# Learning what a minibinder needs against aminodeoxychorismate/anthranilate synthase component II

The target is aminodeoxychorismate/anthranilate synthase component II from Parvularculaceae.

Target sequence: MILVVDLYDSFVETLARYVREAGAETQVVRHDTLDLKVVEDIAPRAIILSPGPGRPSDIPICTQIIQHFPQLPILGVCLGHQALADAYGGATILSPDPMHGRPSLVRHEGDPLFSKVPNPFQAGRYHSLLGRLPDEGPLKAIAWSSDGLVMALRHRDRPHMGVQFHPESLLTPDGHQIIANFLQDGLG

Starting minibinder: MSRFQRIYGEAFVELFKEYEPEKSVDINDLVALDAFVYENFEDIYEKHPEFREKLEEKVEELENQ

Predicted structure:
């Protein structure tokens, strides 16, 4: 069972649908009903942190989940991606290229998260904030915008990944494949 | 765009009109449709918590047509 933590994302049911299409059962839970004990009781096989408004410090359960479950596969989407950056020594900063519902080309170097995904691929972006990786640390960038902004990241040793763009957006045609890849890579 | 993504966007607009008929979007303009969903979902859900369940029902209806 895959837990989708709903950070108040308008397309959260699209994320859940992509999980089901990849062959997994899913439960969507709004973040304000969660604490670490509830997550432990659900005992999920993986967690997806949805997009949402604000910044990671506004919803501390995100970084708490990341820190508390180092061996559990976690995909952070937009706000969730920024929470991963924050949790591992990076930061959430004002984006030099904010996007408000525009398609953007994203380039990758063949990380397993992008298996069978075109290079470059189109992605919908809704963010004024950006997850910034530190110069040194356990995170590495795995995808970039055309102007070089980090659009996806991965922990070098833990099954924790993030995407700054929105796989669930109507503007991201390959979003379903990215979710399937996360589940295949994370679960096994 | 997947068939599900199109159905979801169309279902949203159709159901949303029952609540706020003065707001509209061109469903053939994908950028506008995507933005319309992102801009309006949380507000309508806060005002009408049943909206999510009804949207799921509407999506299912359209998928079975």
């Amino acid at each position: 069972m895959i837990l989708v933590v709903d950070l108040y994302d308008s397309f959260v049911e699209t994320l859940a649908r992509y999980v089901r299409e990849a062959g997994a059962e899913t439960q969507v839970v709004r973040h304000d009903t969660l604490d670490l004990k509830v997550v432990e009781d659900i005992a999920p096989r993986a967690i997806i942190l949805s997009p949402g408004p604000g910044r990671p410090s506004d919803i501390p359960i995100c970084t708490q989940i990341i820190q508390h479950f180092p061996q559990l596969p976690i995909l952070g989407v937009c706000l969730g991606h920024q929470a991963l950056a924050d949790a591992y020594g990076g930061a959430t900063i004002l984006s030099p290229d904010p996007m408000h519902g525009r398609p953007s080309l994203v380039r990758h170097e063949g990380d397993p998260l992008f298996s069978k995904v075109p290079n470059p691929f189109q992605a919908g972006r809704y963010h004024s904030l950006l997850g910034r990786l530190p110069d040194e640390g356990p995170l590495k960038a795995i995808a970039w915008s055309s102007d070089g902004l980090v659009m996806a990241l991965r922990h070098r040793d833990r099954p924790h990944m993030g995407v700054q763009f929105h796989p669930e957006s109507l503007l991201t045609p390959d979003g379903h494949q990215i979710i399937a890849n996360f589940l295949q890579d994370g679960l096994g | 765009m997947s068939r599900f993504q199109r159905i979801y966007g169309e279902a949203f607009v159709e159901l949303f009109k029952e609540y706020e008929p003065e707001k509209s979007v061109d469903i053939n303009d994908l950028v506008a449709l995507d933005a319309f969903v992102y801009e309006n979902f949380e507000d309508i859900y806060e005002k009408h918590p049943e909206f999510r369940e009804k949207l799921e029902e509407k999506v299912e209806e359209l998928e079975n047509q």

Every structure here is a computed model, and every statement about binding is a prediction drawn from a modelled interface, not a measurement.

## Step 1: M1L + F41L

The replacements were M1L, in the loop ahead of helix 1, and F41L, on helix 2. Together they gave a large predicted loss, so the starting design remained the parent. There, binder M1 rested against the target's L170, and binder F41 against the target's S10. The variant had no reliable modelled pose, so its new contacts cannot be read. Leucine is smaller than phenylalanine and has no aromatic ring, which may have left position 41 underfilled, but the pair was not separated.

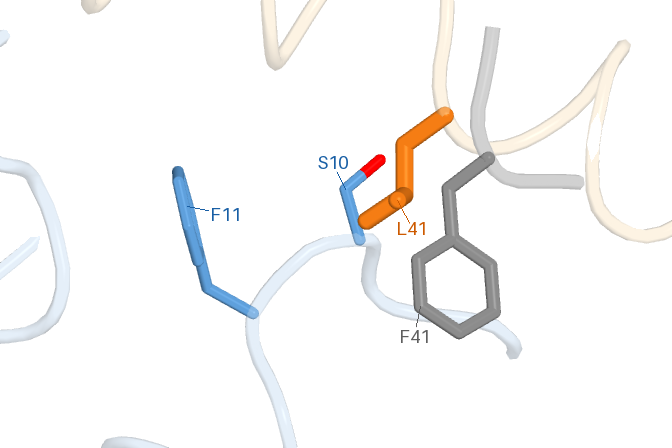
F41L on the binder, old side chain in gray and new one in orange, with the target's S10 and F11 in blue. Throughout, dashed lines are the polar contacts of just the one model drawn; some don't hold up in repeat predictions, and the text doesn't count them.

## Step 2: M1R + Y45I

This step combined M1R at the start of the chain with Y45I on helix 2. Binding was predicted to weaken, and the starting design stayed the parent. R1 exchanged the contact with the target's L170 for a salt bridge to the target's E21 and packing against its H176. Binder Y38 also gained packing on the target's S10. At position 45, the tyrosine had lain against the target's R30, while the isoleucine made no lasting contact. Isoleucine offers an arginine neither a ring nor a polar group, which probably counted against it. Whatever the new salt bridge at position 1 contributed, it did not rescue the pair.

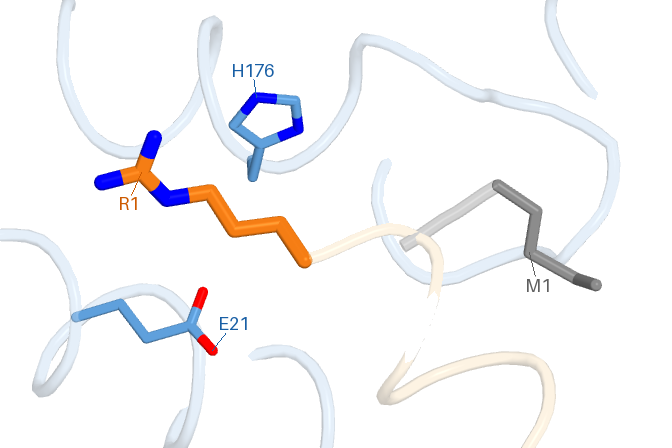
M1R, with the old binder laid onto the new pose, beside the target's E21 and H176.

## Step 3: E42L + E56L

Two glutamates were swapped for leucine: E42L on helix 2 and E56L on helix 3. The calculation favored the pair, and this design became the new parent. E42 had packed on the target's Y8 and formed a salt bridge with its R30; L42 kept the first contact and gave up the second. E56 had sat close to the target's E13, two negative charges facing each other, whereas L56 packed against that residue. Elsewhere, binder F41 gained a contact with the target's D9, and binder R52 was no longer held close to the target's R30. Relief of the like charges at position 56 is a plausible reason for the gain, though the two replacements were never tested apart.

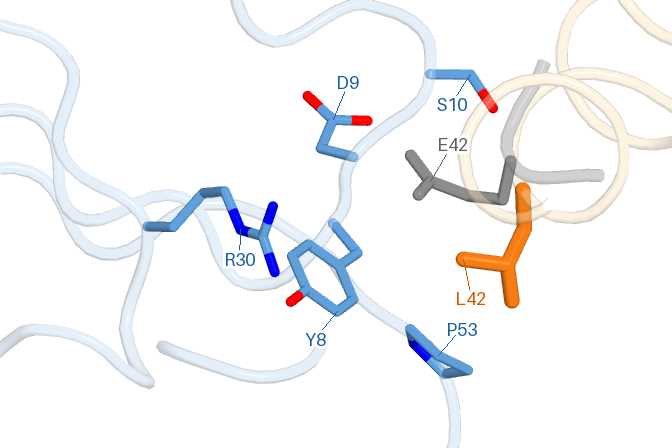
E42L on the binder, with the target's Y8, D9, S10, R30 and P53.

## Step 4: D34M + F41Y

Both replacements fell on helix 2: D34M and F41Y. The modelled interface deteriorated badly, and the parent was kept. In it, D34 hydrogen-bonded to the target's Y126 and S169, and its side chain also bonded to the backbone of L170, while packing against Y126, L170 and L171. F41 lay against the target's D9 and S10. No trustworthy pose came out for the variant, so what replaced these contacts is unknown. Methionine is uncharged and a poor hydrogen-bonding partner, so it probably could not stand in for the aspartate; the share due to F41Y is unclear.

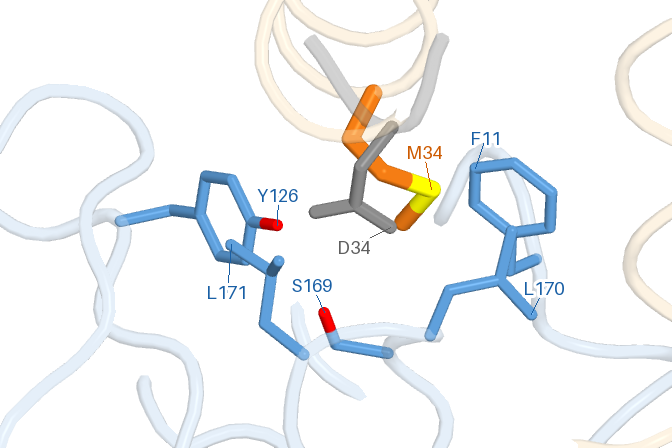
D34M on the binder, with the target's F11, Y126, S169, L170 and L171.

## Step 5: M1P + R52Q

M1P changed the first residue again, and R52Q changed helix 3. Computed binding was essentially level with the parent, which was therefore retained. P1 only grazed the target's L170, where the methionine had packed. R52 had formed salt bridges with the target's D6 and E13; Q52 lost both and hydrogen-bonded to the target's R30 instead. Binder Y45 also picked up packing on the target's Y8. Glutamine is uncharged but still polar, which may be why position 52 tolerated it. A small cost at one position could also have been hidden by a small benefit at the other.

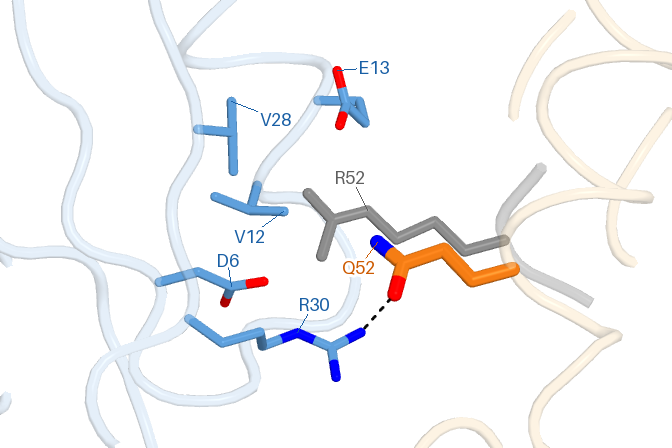
R52Q on the binder, with the target's D6, V12, E13, V28 and R30.

## Step 6: A35G + R52H

Here A35G on helix 2 was paired with R52H on helix 3. A large loss was predicted, and the parent did not change. The backbone of A35 had hydrogen-bonded to the target's Y126, and G35 held no lasting contact. The backbone bond from binder V37 to the target's S10 vanished too. H52 merely brushed the target's E13 and R30, in place of the arginine's salt bridges to D6 and E13. Since R52Q had given up those same salt bridges at no predicted cost, their loss alone is a doubtful explanation. The contacts do not settle why the drop was so large.

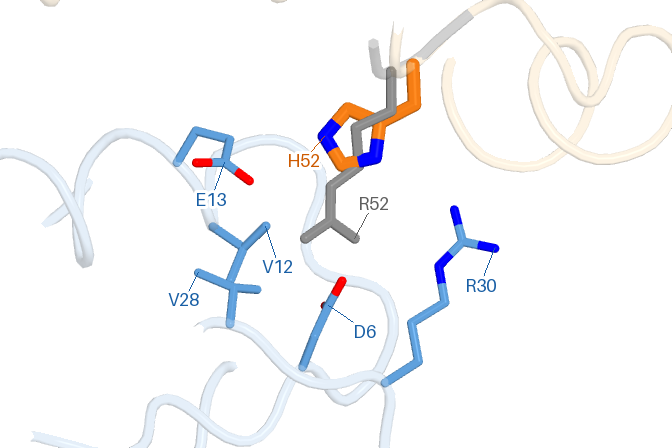
R52H on the binder, with the target's D6, V12, E13, V28 and R30.

## Step 7: F4H + D34S

The replacements were F4H on helix 1 and D34S on helix 2. The calculation strongly disfavored them, and the parent stood. F4 had packed on the target's T14 and R17, while D34 had supplied its hydrogen bonds to the target's Y126, S169 and the backbone of L170. The modelled pose was again too uncertain to show what the new residues did. Serine is polar, but it is smaller than aspartate and carries no charge, so it may not have been able to cover the same set of partners. F4H could have contributed as well.

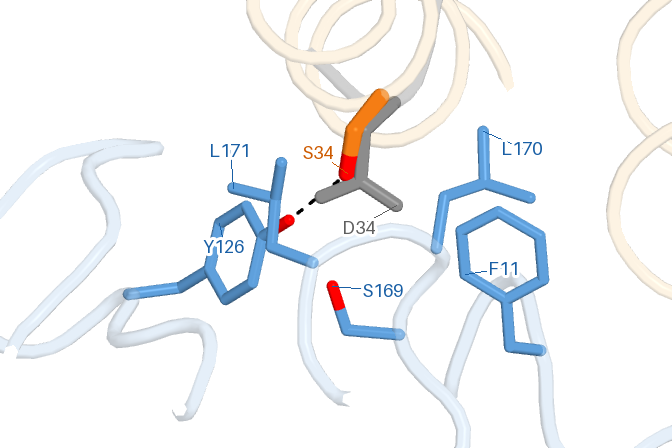
D34S on the binder, with the target's F11, Y126, S169, L170 and L171.

## Step 8: Q5G + Y45E

Q5G removed a side chain from helix 1, and Y45E placed an acid on helix 2. Together they were predicted to improve binding, and the design was carried forward as the parent. Q5 had hydrogen-bonded to the target's Y18 and, through its side chain, to the backbone of S169, with packing on Y18 and L170. G5 only skimmed L170. Binder S2 took over at Y18, with both a hydrogen bond and packing, and binder V31 gained the target's L171. Some contacts were given up: L30 with L171, Y38 with F11, and the V37 backbone bond to S10. At position 45, packing on the target's R30 became a salt bridge. That pairing of opposite charges probably helped, but Q5G was not isolated.

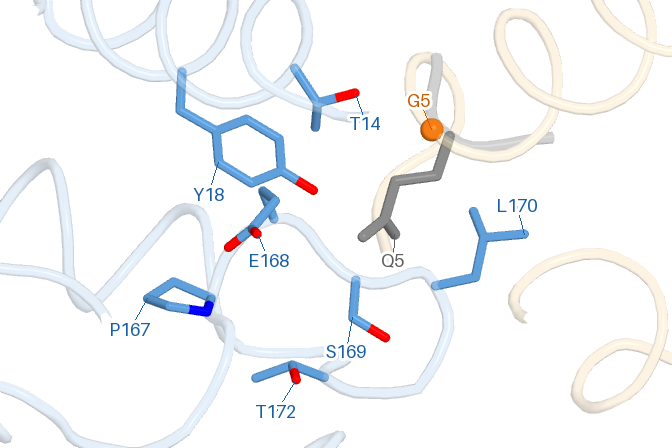
Q5G on the binder, with the target's T14, Y18, P167, E168, S169, L170 and T172.

## Step 9: Y38F + E45Y

Both changes were on helix 2: Y38F, and E45Y, which put the earlier tyrosine back. Computed binding went down, so the parent was kept. F38 packed widely, against the target's S10, F11, Y126, H166 and S169, but the backbone bond from position 38 to S10 was gone. Y45 hydrogen-bonded to the target's R30 where E45 had made a salt bridge. Binder L42 gained packing on the target's P53, and D34 lost packing on F11. Tyrosine has no negative charge to set against R30, a likely part of the loss. The broader packing at position 38 did not make up for it.

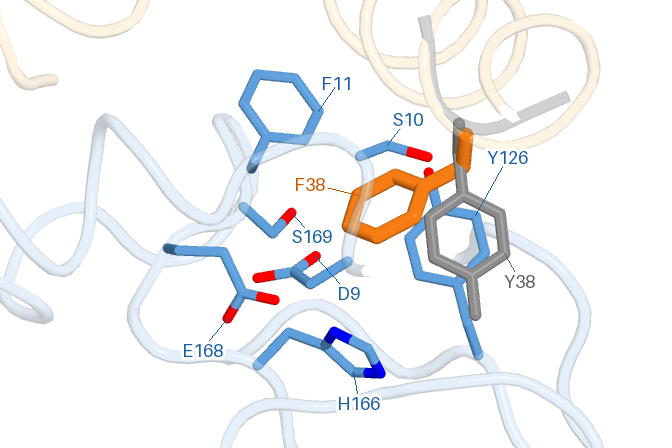
Y38F on the binder, with the target's D9, S10, F11, Y126, H166, E168 and S169.

## Step 10: G9A + Y38R

G9A added a methyl group on helix 1, and Y38R put a positive charge on helix 2. The result was a predicted gain, and this design replaced the parent. A9 made only glancing contact with the target's F11 and L170. R38 formed salt bridges with the target's D9 and E168, hydrogen-bonded to H166, and packed on F11 and Y126. Three contacts disappeared: the S2 hydrogen bond to Y18, D34 packing on L171, and the A35 backbone bond to Y126. An arginine suits a spot with two acidic partners, which is the likeliest source of the gain, although G9A came along with it.

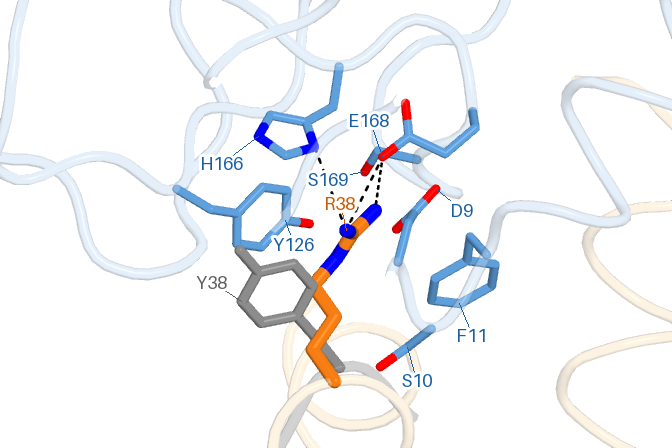
Y38R on the binder, with the target's D9, S10, F11, Y126, H166, E168 and S169.

## Step 11: D34Y + L56E

D34Y changed helix 2, while L56E restored the original glutamate on helix 3. Binding was predicted to suffer a large loss, and the parent stayed. This time the pose could be read. Y34 packed on the target's F11, G101, Y126, S169 and L171, but every hydrogen bond made by D34 was missing. E56 again sat near the target's E13, like charge beside like charge, where L56 had packed. Tyrosine is larger than aspartate and uncharged, so its extra packing probably did not replace what the acid provided. The returning repulsion at position 56 may have added to the damage.

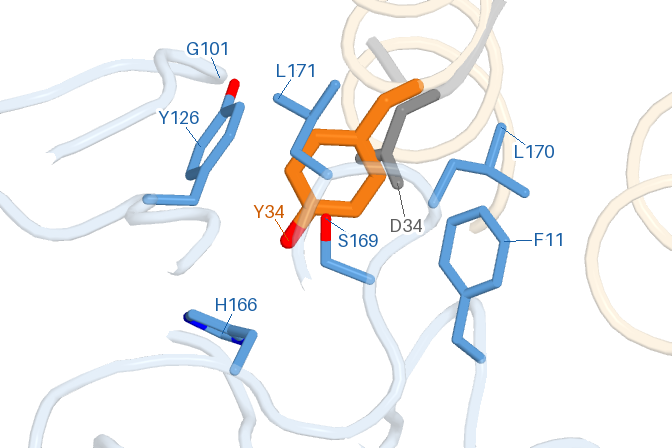
D34Y on the binder, with the target's F11, G101, Y126, H166, S169, L170 and L171.

## Step 12: R6L + V59A

The replacements were R6L on helix 1 and V59A on helix 3. The calculation saw practically no difference, and the parent was retained. Both R6 and L6 just touched the target's L170, and position 59 had no lasting target contact before or after. Binder A9 gained some packing on L170. With so little contact at either site, a flat result is unsurprising.

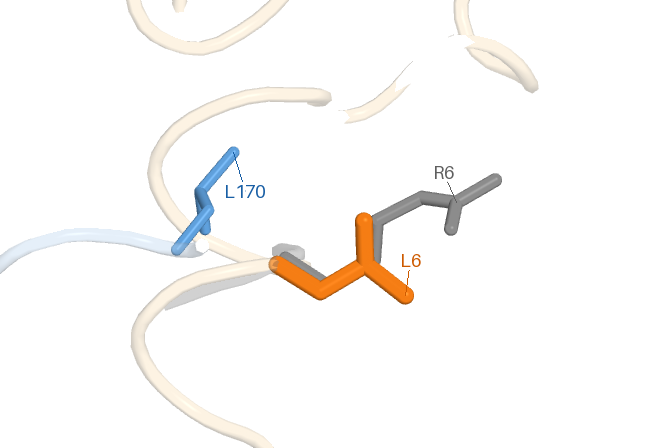
R6L on the binder, with the target's L170.

## Step 13: R6L + E53S

R6L appeared again, now beside E53S on helix 3. Predicted binding was once more about equal to the parent's, which was kept. L6 still only grazed the target's L170, and neither E53 nor S53 held a target contact. Binder R38 lost its hydrogen bond to the target's H166, with no clear effect on the outcome. Position 6 seems to sit at the margin of the interface, where side-chain charge matters little.

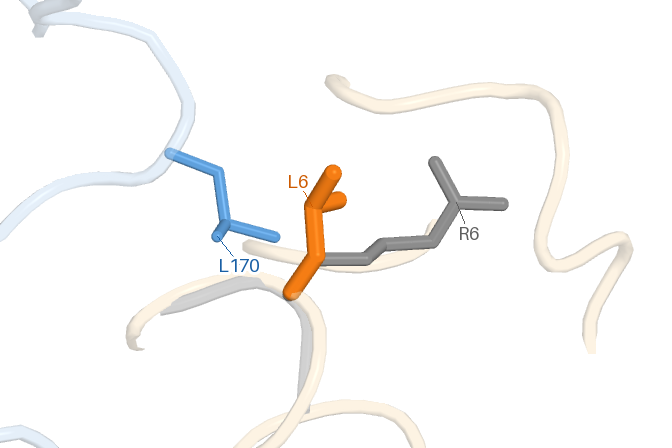
R6L on the binder, here from the pairing with E53S, with the target's L170.

## Step 14: R38P + L42K

On helix 2, R38P and L42K were introduced together. The modelled interface worsened, and the parent was unchanged. P38 made only light contact with the target's S10, F11 and Y126, without the arginine's salt bridges to D9 and E168 or its hydrogen bond to H166. K42 lost the leucine's packing on the target's Y8. Binder L30 gained packing on L170 and L171, and D34 gained a backbone bond to Y126, while V31 lost L171 and D34 lost F11. Proline has no charge to offer the two acids, which probably explains part of the loss; L42K may explain some of the rest.

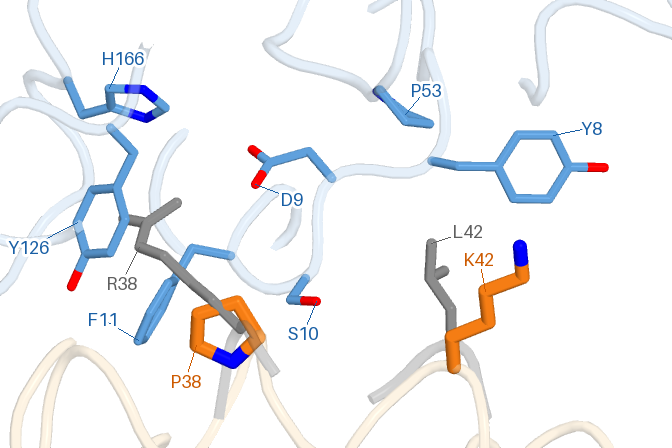
R38P and L42K on the binder, with the target's Y8, D9, S10, F11, P53, Y126 and H166.

## Step 15: D34F + F41Y

D34F and F41Y both altered helix 2. A large predicted loss followed, leaving the parent in place. D34 had been packing on the target's F11, Y126 and L170 and hydrogen-bonding to Y126, S169 and the backbone of L170. F41 had rested on S10. The variant's pose was not dependable enough to describe new contacts. Phenylalanine is bulky and nonpolar, so it probably cannot do the hydrogen-bonding work of aspartate, but F41Y remains a possible contributor.

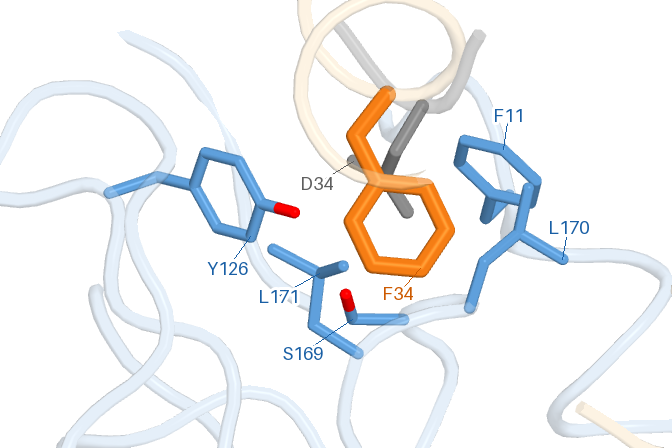
D34F, with the variant laid onto the earlier design's pose, beside the target's F11, Y126, S169, L170 and L171.

## Step 16: L30F + R52K

L30F on helix 2 was combined with R52K on helix 3. Computed binding hardly moved, and the parent was kept. F30 touched the target's L170 and L171 as lightly as L30 had. K52 preserved the salt bridges to the target's D6 and E13, added packing on E13, and stayed near the like-charged R30. Lysine keeps the positive charge of arginine, which fits the unchanged result.

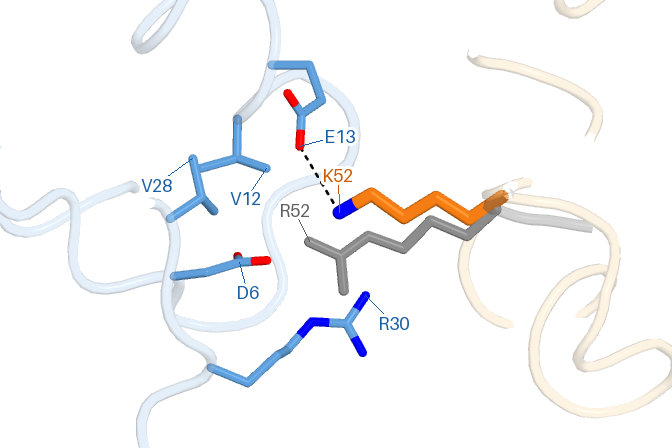
R52K on the binder, with the target's D6, V12, E13, V28 and R30.

## Step 17: Y8E + V31I

Y8E changed helix 1, and V31I made a modest enlargement on helix 2. The pair brought a large predicted loss, so the parent remained. Binder Y8 had bonded through its side chain to the backbone of the target's S10 and packed on F11 and E13. E8 turned to other partners: it hydrogen-bonded to T14, formed a salt bridge with R17, and packed on both. I31 kept the contact with L171 and added P103. A9 gained packing on F11, F4 lost T14, and E63 moved its salt bridge from R17 to R20 while packing on R17. Glutamate has no aromatic ring to lay against F11, a likely reason for the loss, though V31I was not tested alone.

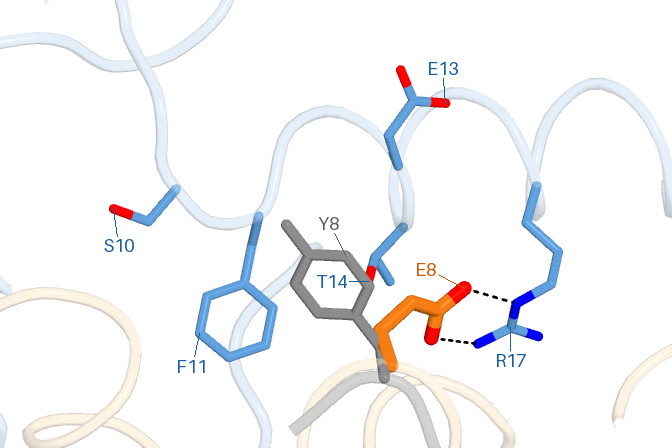
Y8E on the binder, with the target's S10, F11, E13, T14 and R17.

## Step 18: F4T + D34Y

F4T on helix 1 was joined by D34Y on helix 2. Binding was predicted to be heavily impaired, and the parent was not replaced. F4 had packed on the target's E13, T14 and R17; T4 packed on R17 and Y18 and hydrogen-bonded to E21. Y34 made the same broad packing as in step 11, again without the aspartate's hydrogen bonds. S2 regained its bond to Y18 and A9 packed on L170, but Y8 lost E13 and R38 lost its bond to H166. The uncharged tyrosine again looks like a poor substitute for the acid, while the smaller, ringless threonine may also have cost something.

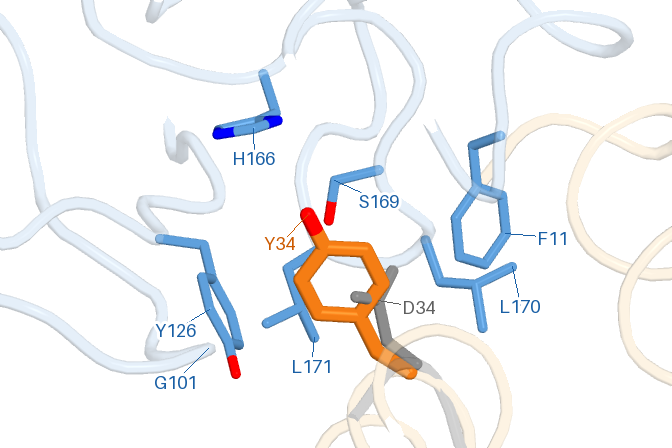
D34Y on the binder, here from the pairing with F4T, with the target's F11, G101, Y126, H166, S169, L170 and L171.

## The best design

The overall best was the parent set in step 10. It carries Q5G, G9A, Y38R, E42L, Y45E and E56L, and its predicted improvement over the starting design is large.

Best design: MSRFGRIYAEAFVELFKEYEPEKSVDINDLVALDAFVRENFLDIEEKHPEFREKLLEKVEELENQ

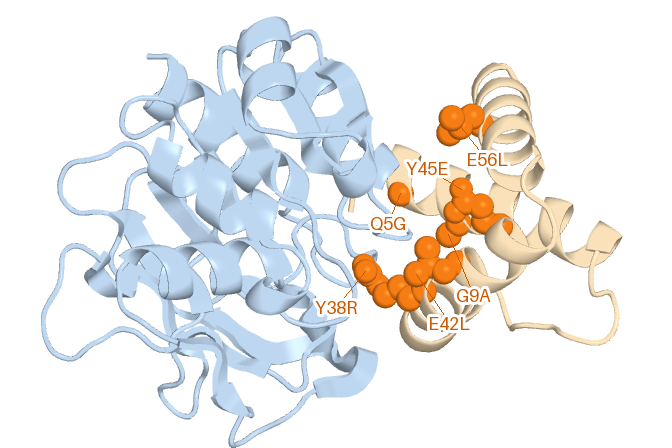
The whole final complex, with the target in pale blue, the binder in pale orange, and the side chains that differ from the start as orange spheres.

## What this target wants from a binder

The predictions most consistently favor an aspartate at binder position 34, where it can hydrogen-bond to the target's Y126, S169 and the backbone of L170. Methionine, serine, phenylalanine and tyrosine all came with large predicted losses. Each had a second replacement beside it, but the partners varied, so the pattern is suggestive.

Charge matching is the next theme. Position 38 favors arginine, facing the target's D9 and E168, over the tyrosine, phenylalanine and proline tried there. Position 45 favors glutamate against the target's R30; tyrosine fared less well, and isoleucine lost contact altogether. Position 52 is more forgiving: lysine and glutamine were both tolerated, and histidine appeared only in a failing pair.

Leucine is favored at positions 42 and 56, beside the target's Y8 and E13. An acid at 56 is best avoided, because it faces E13 with the same charge. The aromatic residues at 4, 8 and 41 look worth keeping, since every pair that altered one was predicted to do much worse, though none was tested alone. The same caution applies to A35.

Positions 6, 53 and 59 appear free to vary, and 30 accepted a larger nonpolar residue. Glycine at 5 and alanine at 9 came in with favorable partners, so their own value is unknown. Finally, more packing is not a reliable guide here: tyrosine at 34 and phenylalanine at 38 both touched many target residues, yet the designs carrying them were predicted to bind less well.